Mutational analysis of a minibinder against a Desulfosarcina PadR domain protein

The target is the transcription regulator PadR N-terminal domain-containing protein from Desulfosarcina.

Target sequence: MNRNSVGPAMSQKIFSMNLEVETVSLYLLCCAVADTGAAITRTTLQDKWNGSRASLERELRRLEEKNILCRDDAEAEGYPVYQMVGEKRWR

Starting binder sequence: QSSLEILIRVIKYIFEYILSQVASEYGENGEEISEETKEKIKKIFKSANIKVEDFDAAEEELFEFLKPYYSEDEVKLALKIIKLVLEED

Backbone model:
């Protein structure tokens, strides 16, 4: 497990992008999950998310739209694994 | 990893955010953050299912986790703000 190569550290830029609080919240959970060395998946996020599965999926989509998260091509089993994207590449 | 590890990391990110907000106004009364910022933080904790009981249980570990990187005064201030935010109705 290459924890130091998983992705960029949490970025404070997230607080200044005029994102909804729920979107910021999910970003922080993703950072925390990745920082422990666990994969970022719907399952690992749902365990900590205090919202519905639908809201979780909506907020994941919002982070993808901003290029803050991306889906890993290695999820051939239909369970996507997400990767954090460096802040310089955020939209 | 454990629920505690996730909790500590989310709180650490909020801790750093609080310090950034306070640092721009640092001085004798630089321990306040805006009500808008407090409300944002409260909603983030709610979304991540973090309660004051969780903070109380983790506070000693949070202090030990943070103190290599920040001054004791910074740690005490930001943790005080976090607890106050968690205790507000």
């Amino acid at each position: 497990m290459n924890r130091n190569s998983v992705g960029p550290a949490m970025s404070q830029k997230i607080f200044s992008m005029n994102l909804e609080v729920e979107t910021v919240s999910l970003y922080l959970l993703c950072c925390a999950v990745a920082d422990t060395g666990a994969a970022i998946t719907r399952t690992t996020l749902q365990d900590k998310w205090n919202g519905s599965r639908a809201s979780l999926e909506r907020e994941l989509r919002r982070l993808e739209e901003k290029n803050i998260l991306c889906r890993d091509d290695a999820e051939a089993e239909g369970y996507p694994v997400y990767q954090m994207v460096g802040e310089k590449r955020w939209r | 990893q454990s629920s505690l590890e996730i909790l500590i990391r989310v709180i650490k990110y909020i801790f750093e955010y609080i310090l950034s907000q306070v640092a721009s106004e640092y001085g004798e009364n630089g321990e306040e953050i805006s009500e808008e910022t407090k409300e944002k933080i409260k909603k983030i904790f709610k979304s991540a299912n973090i309660k004051v009981e969780d903070f109380d249980a983790a506070e000693e570990e949070l202090f030990e986790f943070l103190k290599p990187y920040y001054s004791e005064d910074e740690v005490k201030l930001a943790l005080k703000i976090i607890k106050l935010v968690l205790e507000e109705d």

None of these binders was made or assayed; all structures and binding effects are predictions.

R9A makes predicted binding much weaker. In the parent, Arg9 on helix 1 lies against target Ala32, Asp35 and Thr36 and forms a salt bridge with the aspartate. Alanine removes both the charge and most of the side chain, which probably explains why the mutant cannot be placed reliably on the target.

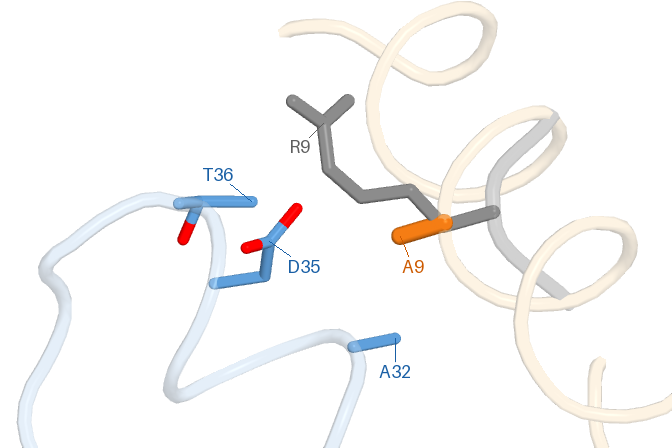
R9A beside target Ala32, Asp35 and Thr36, with the old side chain gray, the new one orange and target residues blue. In every panel, a dashed line is a polar contact in that particular model; only those that persist from model to model count as bonds in the text.

For the E5K/Y13L/E16L/I44N mutant, the computed affinity declines steeply, and no dependable complex emerges. The parent's Tyr13 contacts target Met10, Leu28, Cys31 and Ala32 and hydrogen-bonds to the Cys31 backbone, while its Ile44 meets target Ser25 and Leu28. Disturbing this largely nonpolar packing may matter more than replacing two peripheral glutamates, although the effects cannot be separated.

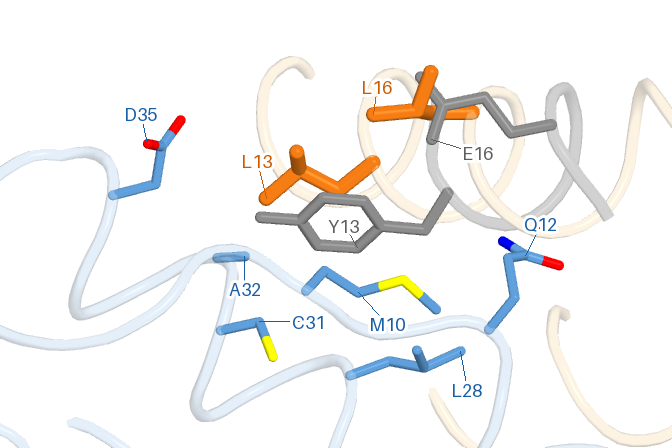
Y13L and E16L overlaid on the parent's pose, near target Met10, Gln12, Leu28 and Cys31.

The V10L/Y17S/K40Y/S47H mutant shows far poorer modelled binding. Binder Leu10 fits more closely against target Leu28, Leu29 and Ala32, binder Tyr40 gains target Phe15, and binder His47 trades target Trp49 for Glu22 and Ser25. However, binder Ile6 loses target Ala32 and Val33, and binder Tyr13 loses its hydrogen bond, suggesting that the local gains come at the cost of how helix 1 sits.

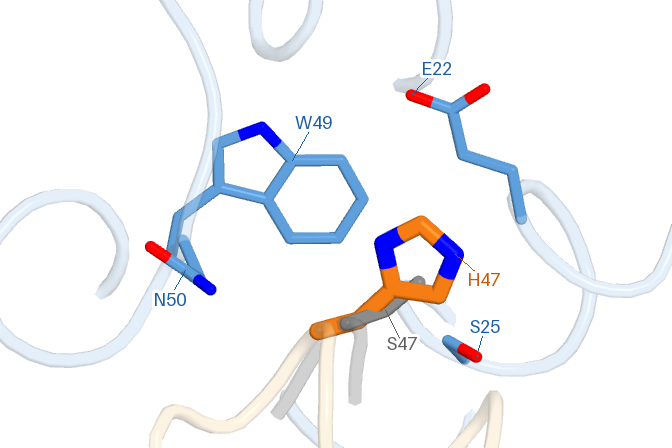
S47H with target Glu22, Ser25, Trp49 and Asn50.

Were the binder to take on R9M, the expected result would be a large loss of binding. Methionine is long but lacks arginine's flat, charged end group, and the mutant has no credible bound position. Length alone seems insufficient against target Ala32, Asp35 and Thr36.

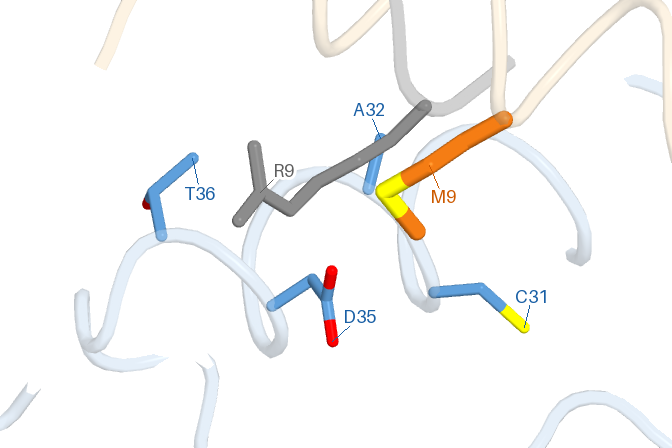
R9M near target Cys31, Ala32, Asp35 and Thr36.

By the model's reckoning, the K40F mutant is a stronger binder than the parent. On binder helix 2, Lys40 contacts only target Val21, whereas phenylalanine also reaches Phe15 and Val24. Covering this hydrophobic patch apparently outweighs losing the hydrogen bond from binder Ser3 to target Lys48 and the contact of binder Ile44 with target Ser25. This mutant becomes the parent.

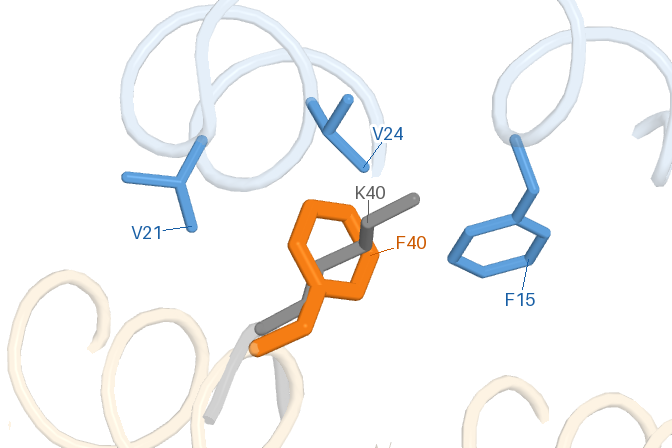
K40F with target Phe15, Val21 and Val24.

R9E/Y17F/A48K/F65M makes computed binding far weaker and leaves the binder's placement uncertain. R9E puts a negative charge near target Asp35, and A48K puts a long, charged side chain where alanine meets target Leu29. Either could be harmful. Binder position 17 stays aromatic, and the parent's Phe65 makes no lasting target contact.

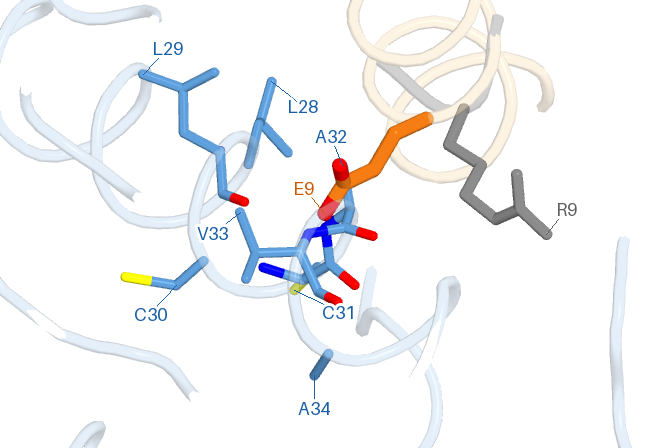
R9E overlaid on the parent's pose, with target residues Leu28 through Ala34.

For the I6E mutant, the predicted affinity falls sharply, with no reliable bound structure. The parent's Ile6 rests against target Ala32 and Lys48. Although glutamate might in principle pair with the lysine, the result suggests that this site calls for nonpolar packing.

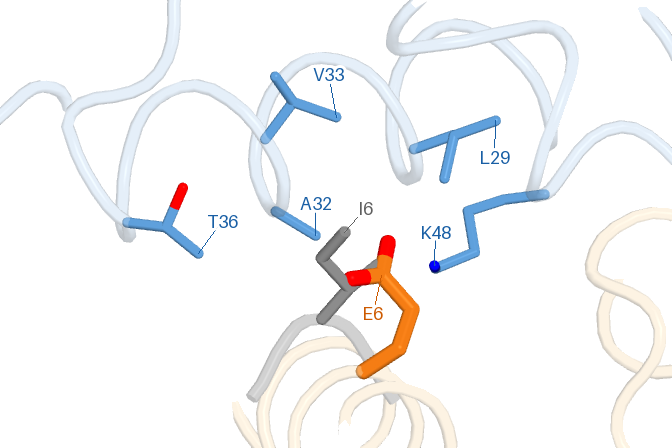
I6E near target Ala32, Val33 and Lys48.

The R9H/Y13L/Y17Q/S47Y mutant shows much poorer predicted binding and no well-defined complex. It shortens the side chain facing target Asp35, removes the aromatic rings that meet target Cys31 and Phe15, and adds bulk where the binder's backbone bonds to that of target Asn50. No single mutation can be blamed.

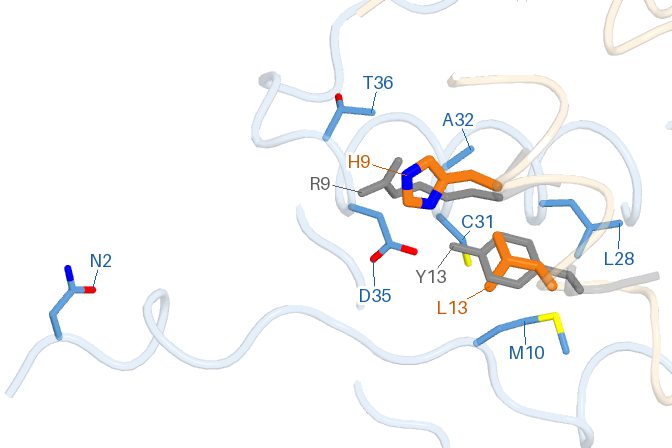
Y13L and R9H near target Met10, Leu28, Cys31 and Asp35.

With Q1L/Y13F/F40D/S47T, the binder would be expected to suffer a major loss of binding. Its position on the target is unresolved, but the parent's contacts suggest causes. F40D brings a charge to the hydrophobic patch around target Phe15, and Y13F removes the hydroxyl that presumably bonds to the target Cys31 backbone. The changes beside target Thr36 and Asn50 may also contribute.

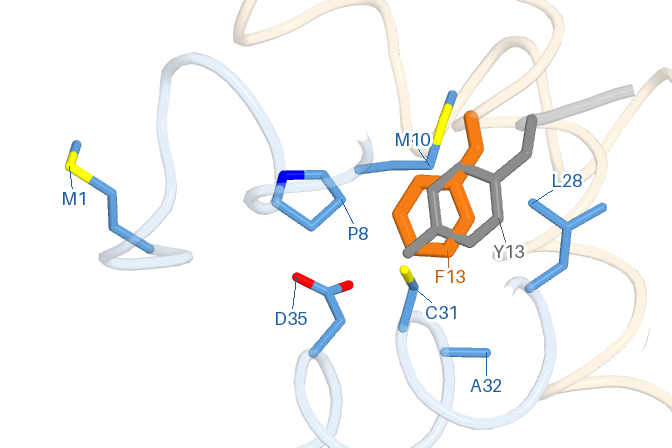
Y13F with target Met10, Leu28, Cys31 and Ala32.

The model judges the N49G mutant a weaker binder than the parent. Asn49, in a binder loop, lies against target Asn50, which glycine only grazes, and binder Gln1 also loses its packing against target Thr36. Reduced contact and a more flexible loop are plausible causes.

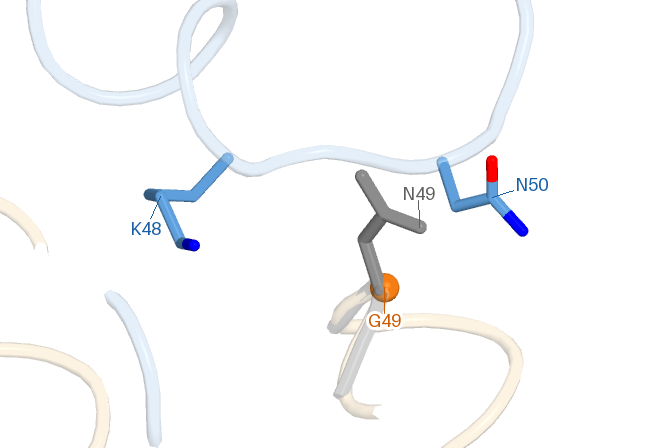
N49G beside target Lys48 and Asn50.

Q1S makes essentially no difference to predicted binding and is not carried forward. Binder Gln1 touches target Thr36 and hydrogen-bonds to its backbone, whereas serine makes no persistent contact. These interactions at the chain's end appear to contribute little.

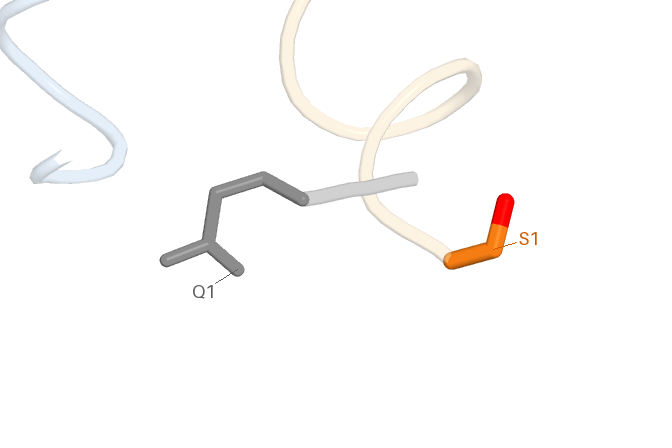
Q1S with the parent overlaid on the mutant's pose and no target residue near enough to draw.

For the V10N/Y13M/Y17F/A48Y mutant, the modelled affinity drops greatly, and no trustworthy binding mode is found. V10N places a polar amide near target Leu28 and Leu29, A48Y may crowd that same Leu29, and Y13M gives up the ring and hydroxyl at target Cys31. Each seems more disruptive than Y17F, though none is tested alone.

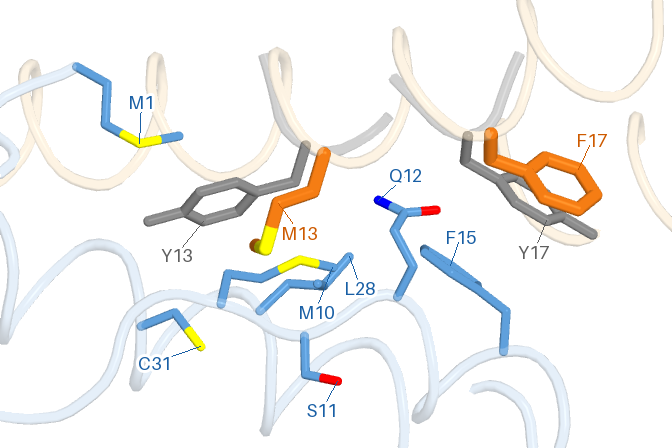
Y13M and Y17F overlaid on the parent's pose, near target Met10, Phe15, Leu28 and Cys31.

The K12V/Y17M/I44K/F65H mutant shows far poorer computed binding and docks differently. Binder Ile44 lightly contacts a mostly nonpolar surface, whereas Lys44 forms a salt bridge with target Glu20 and touches Val21. Binder residue 17 moves from target Phe15 to Val21, while binder positions 12 and 65 still make no consistent contact. A new salt bridge thus need not signal a better interface.

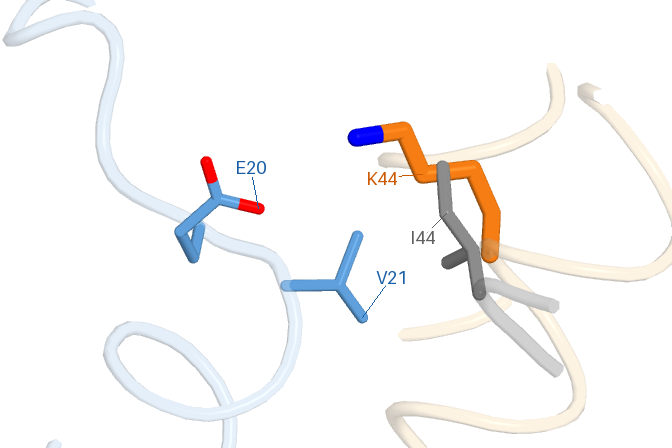
I44K near target Glu20 and Val21, with the parent overlaid on the mutant's pose.

Were the binder to take on R9F, the predicted result would be little change in binding, so the parent is retained. Phenylalanine covers target Ala32, Asp35 and Thr36 as arginine does, although binder Gln1 and Ile14 lose some packing. Arg9 makes no salt bridge in this parent. Together with R9A and R9M in the starting binder, this suggests that a large side chain with a flat group matters more here than positive charge.

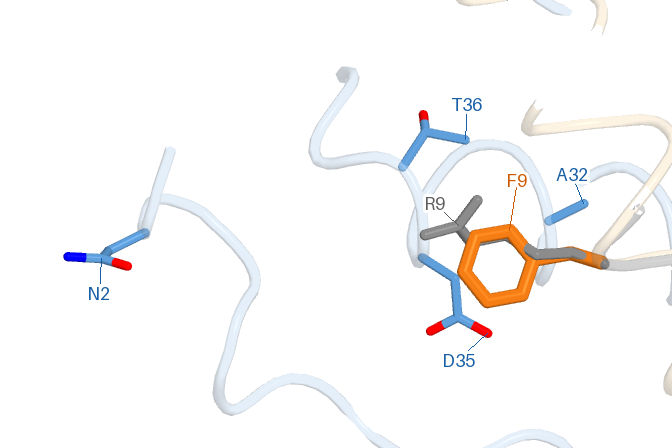
R9F with target Ala32, Asp35 and Thr36.

According to the model, the I14W/E16L/K43L/K46T mutant is a much weaker binder than the parent, with no convincing docked arrangement. Tryptophan may be too large for the space that binder Ile14 fills against target Phe15 and Leu28. Binder Glu16, Lys43 and Lys46 face target Gln12, Val21 and Asn50, respectively, so their replacement could also matter.

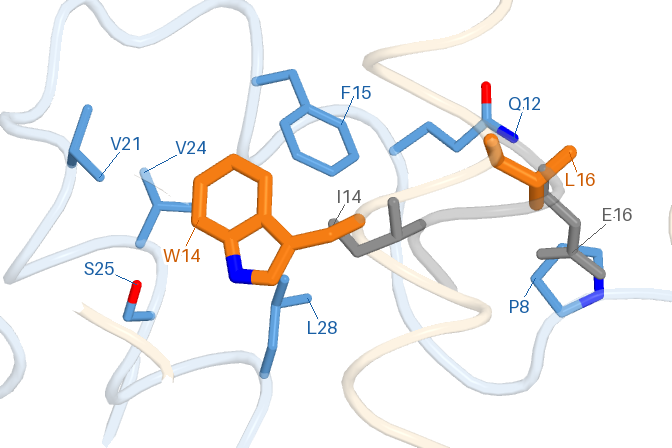
I14W and E16L near target Gln12, Phe15 and Leu28.

Q1S/S2L/I44M/S47N makes predicted binding stronger, and all four mutations are kept. Binder position 1 releases target Thr36, but position 2, previously free, now lays a leucine against target Thr36 and Ala38. Binder Met44 settles against target Phe15, which isoleucine only brushes. Binder Asn47 adds a hydrogen bond to target Ser25 and preserves the backbone bond with target Asn50. Elsewhere, binder Ser3 regains its bond to target Lys48, while binder Ile14 and Ala48 lose their packing against target Phe15 and Leu29, respectively. Since Q1S alone is neutral, the gain probably lies among the other three mutations.

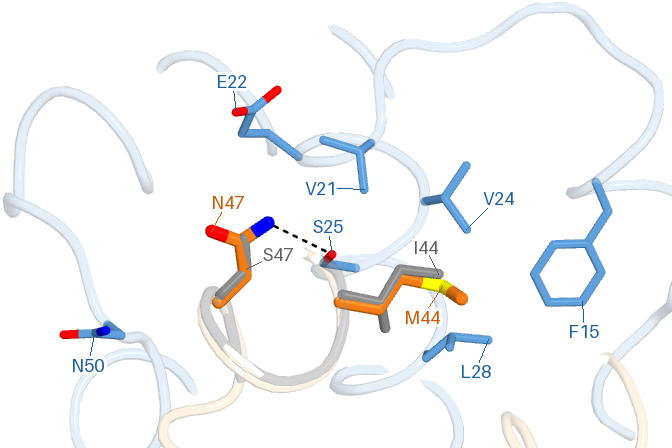
S47N and I44M with target Phe15, Val21, Ser25 and Asn50.

The best design overall carries Q1S/S2L/K40F/I44M/S47N. It is predicted to bind far better than the starting binder, and its interface is modelled with confidence.

Final binder sequence: SLSLEILIRVIKYIFEYILSQVASEYGENGEEISEETKEFIKKMFKNANIKVEDFDAAEEELFEFLKPYYSEDEVKLALKIIKLVLEED

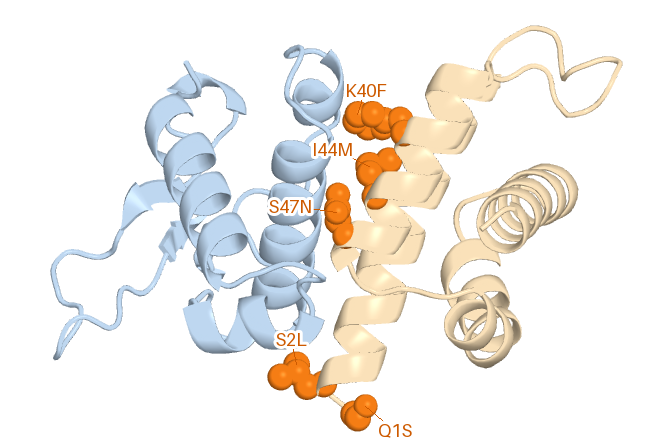
The final complex, with the target pale blue, the binder pale orange and side chains that differ from the start as orange spheres.

The predictions favor a binder whose two interface helices cover the target's nonpolar surface and add hydrogen bonds around it. On helix 1, they favor hydrophobic Ile6 against target Val33 and Lys48, and arginine or phenylalanine at position 9 against target Ala32, Asp35 and Thr36. The best design also keeps Tyr13 at target Cys31 and Tyr17 at target Phe15, although neither tyrosine is varied alone.

On helix 2, the clearest preference is for Phe40 over target Phe15, Val21 and Val24. Binder Met44 and the hydrogen-bonding Asn47 are favored as a group with Leu2 on helix 1. Target Asn50 is held by the backbone of binder residues 46 and 47 and by packing from binder Asn49. The predictions argue against glutamate at binder position 6, alanine or methionine at 9, and glycine at 49. Less certainly, because the evidence comes from combined mutations, they also disfavor replacing binder Tyr13, adding bulk at 14 or 48, and introducing charge at 40, 44 or 48.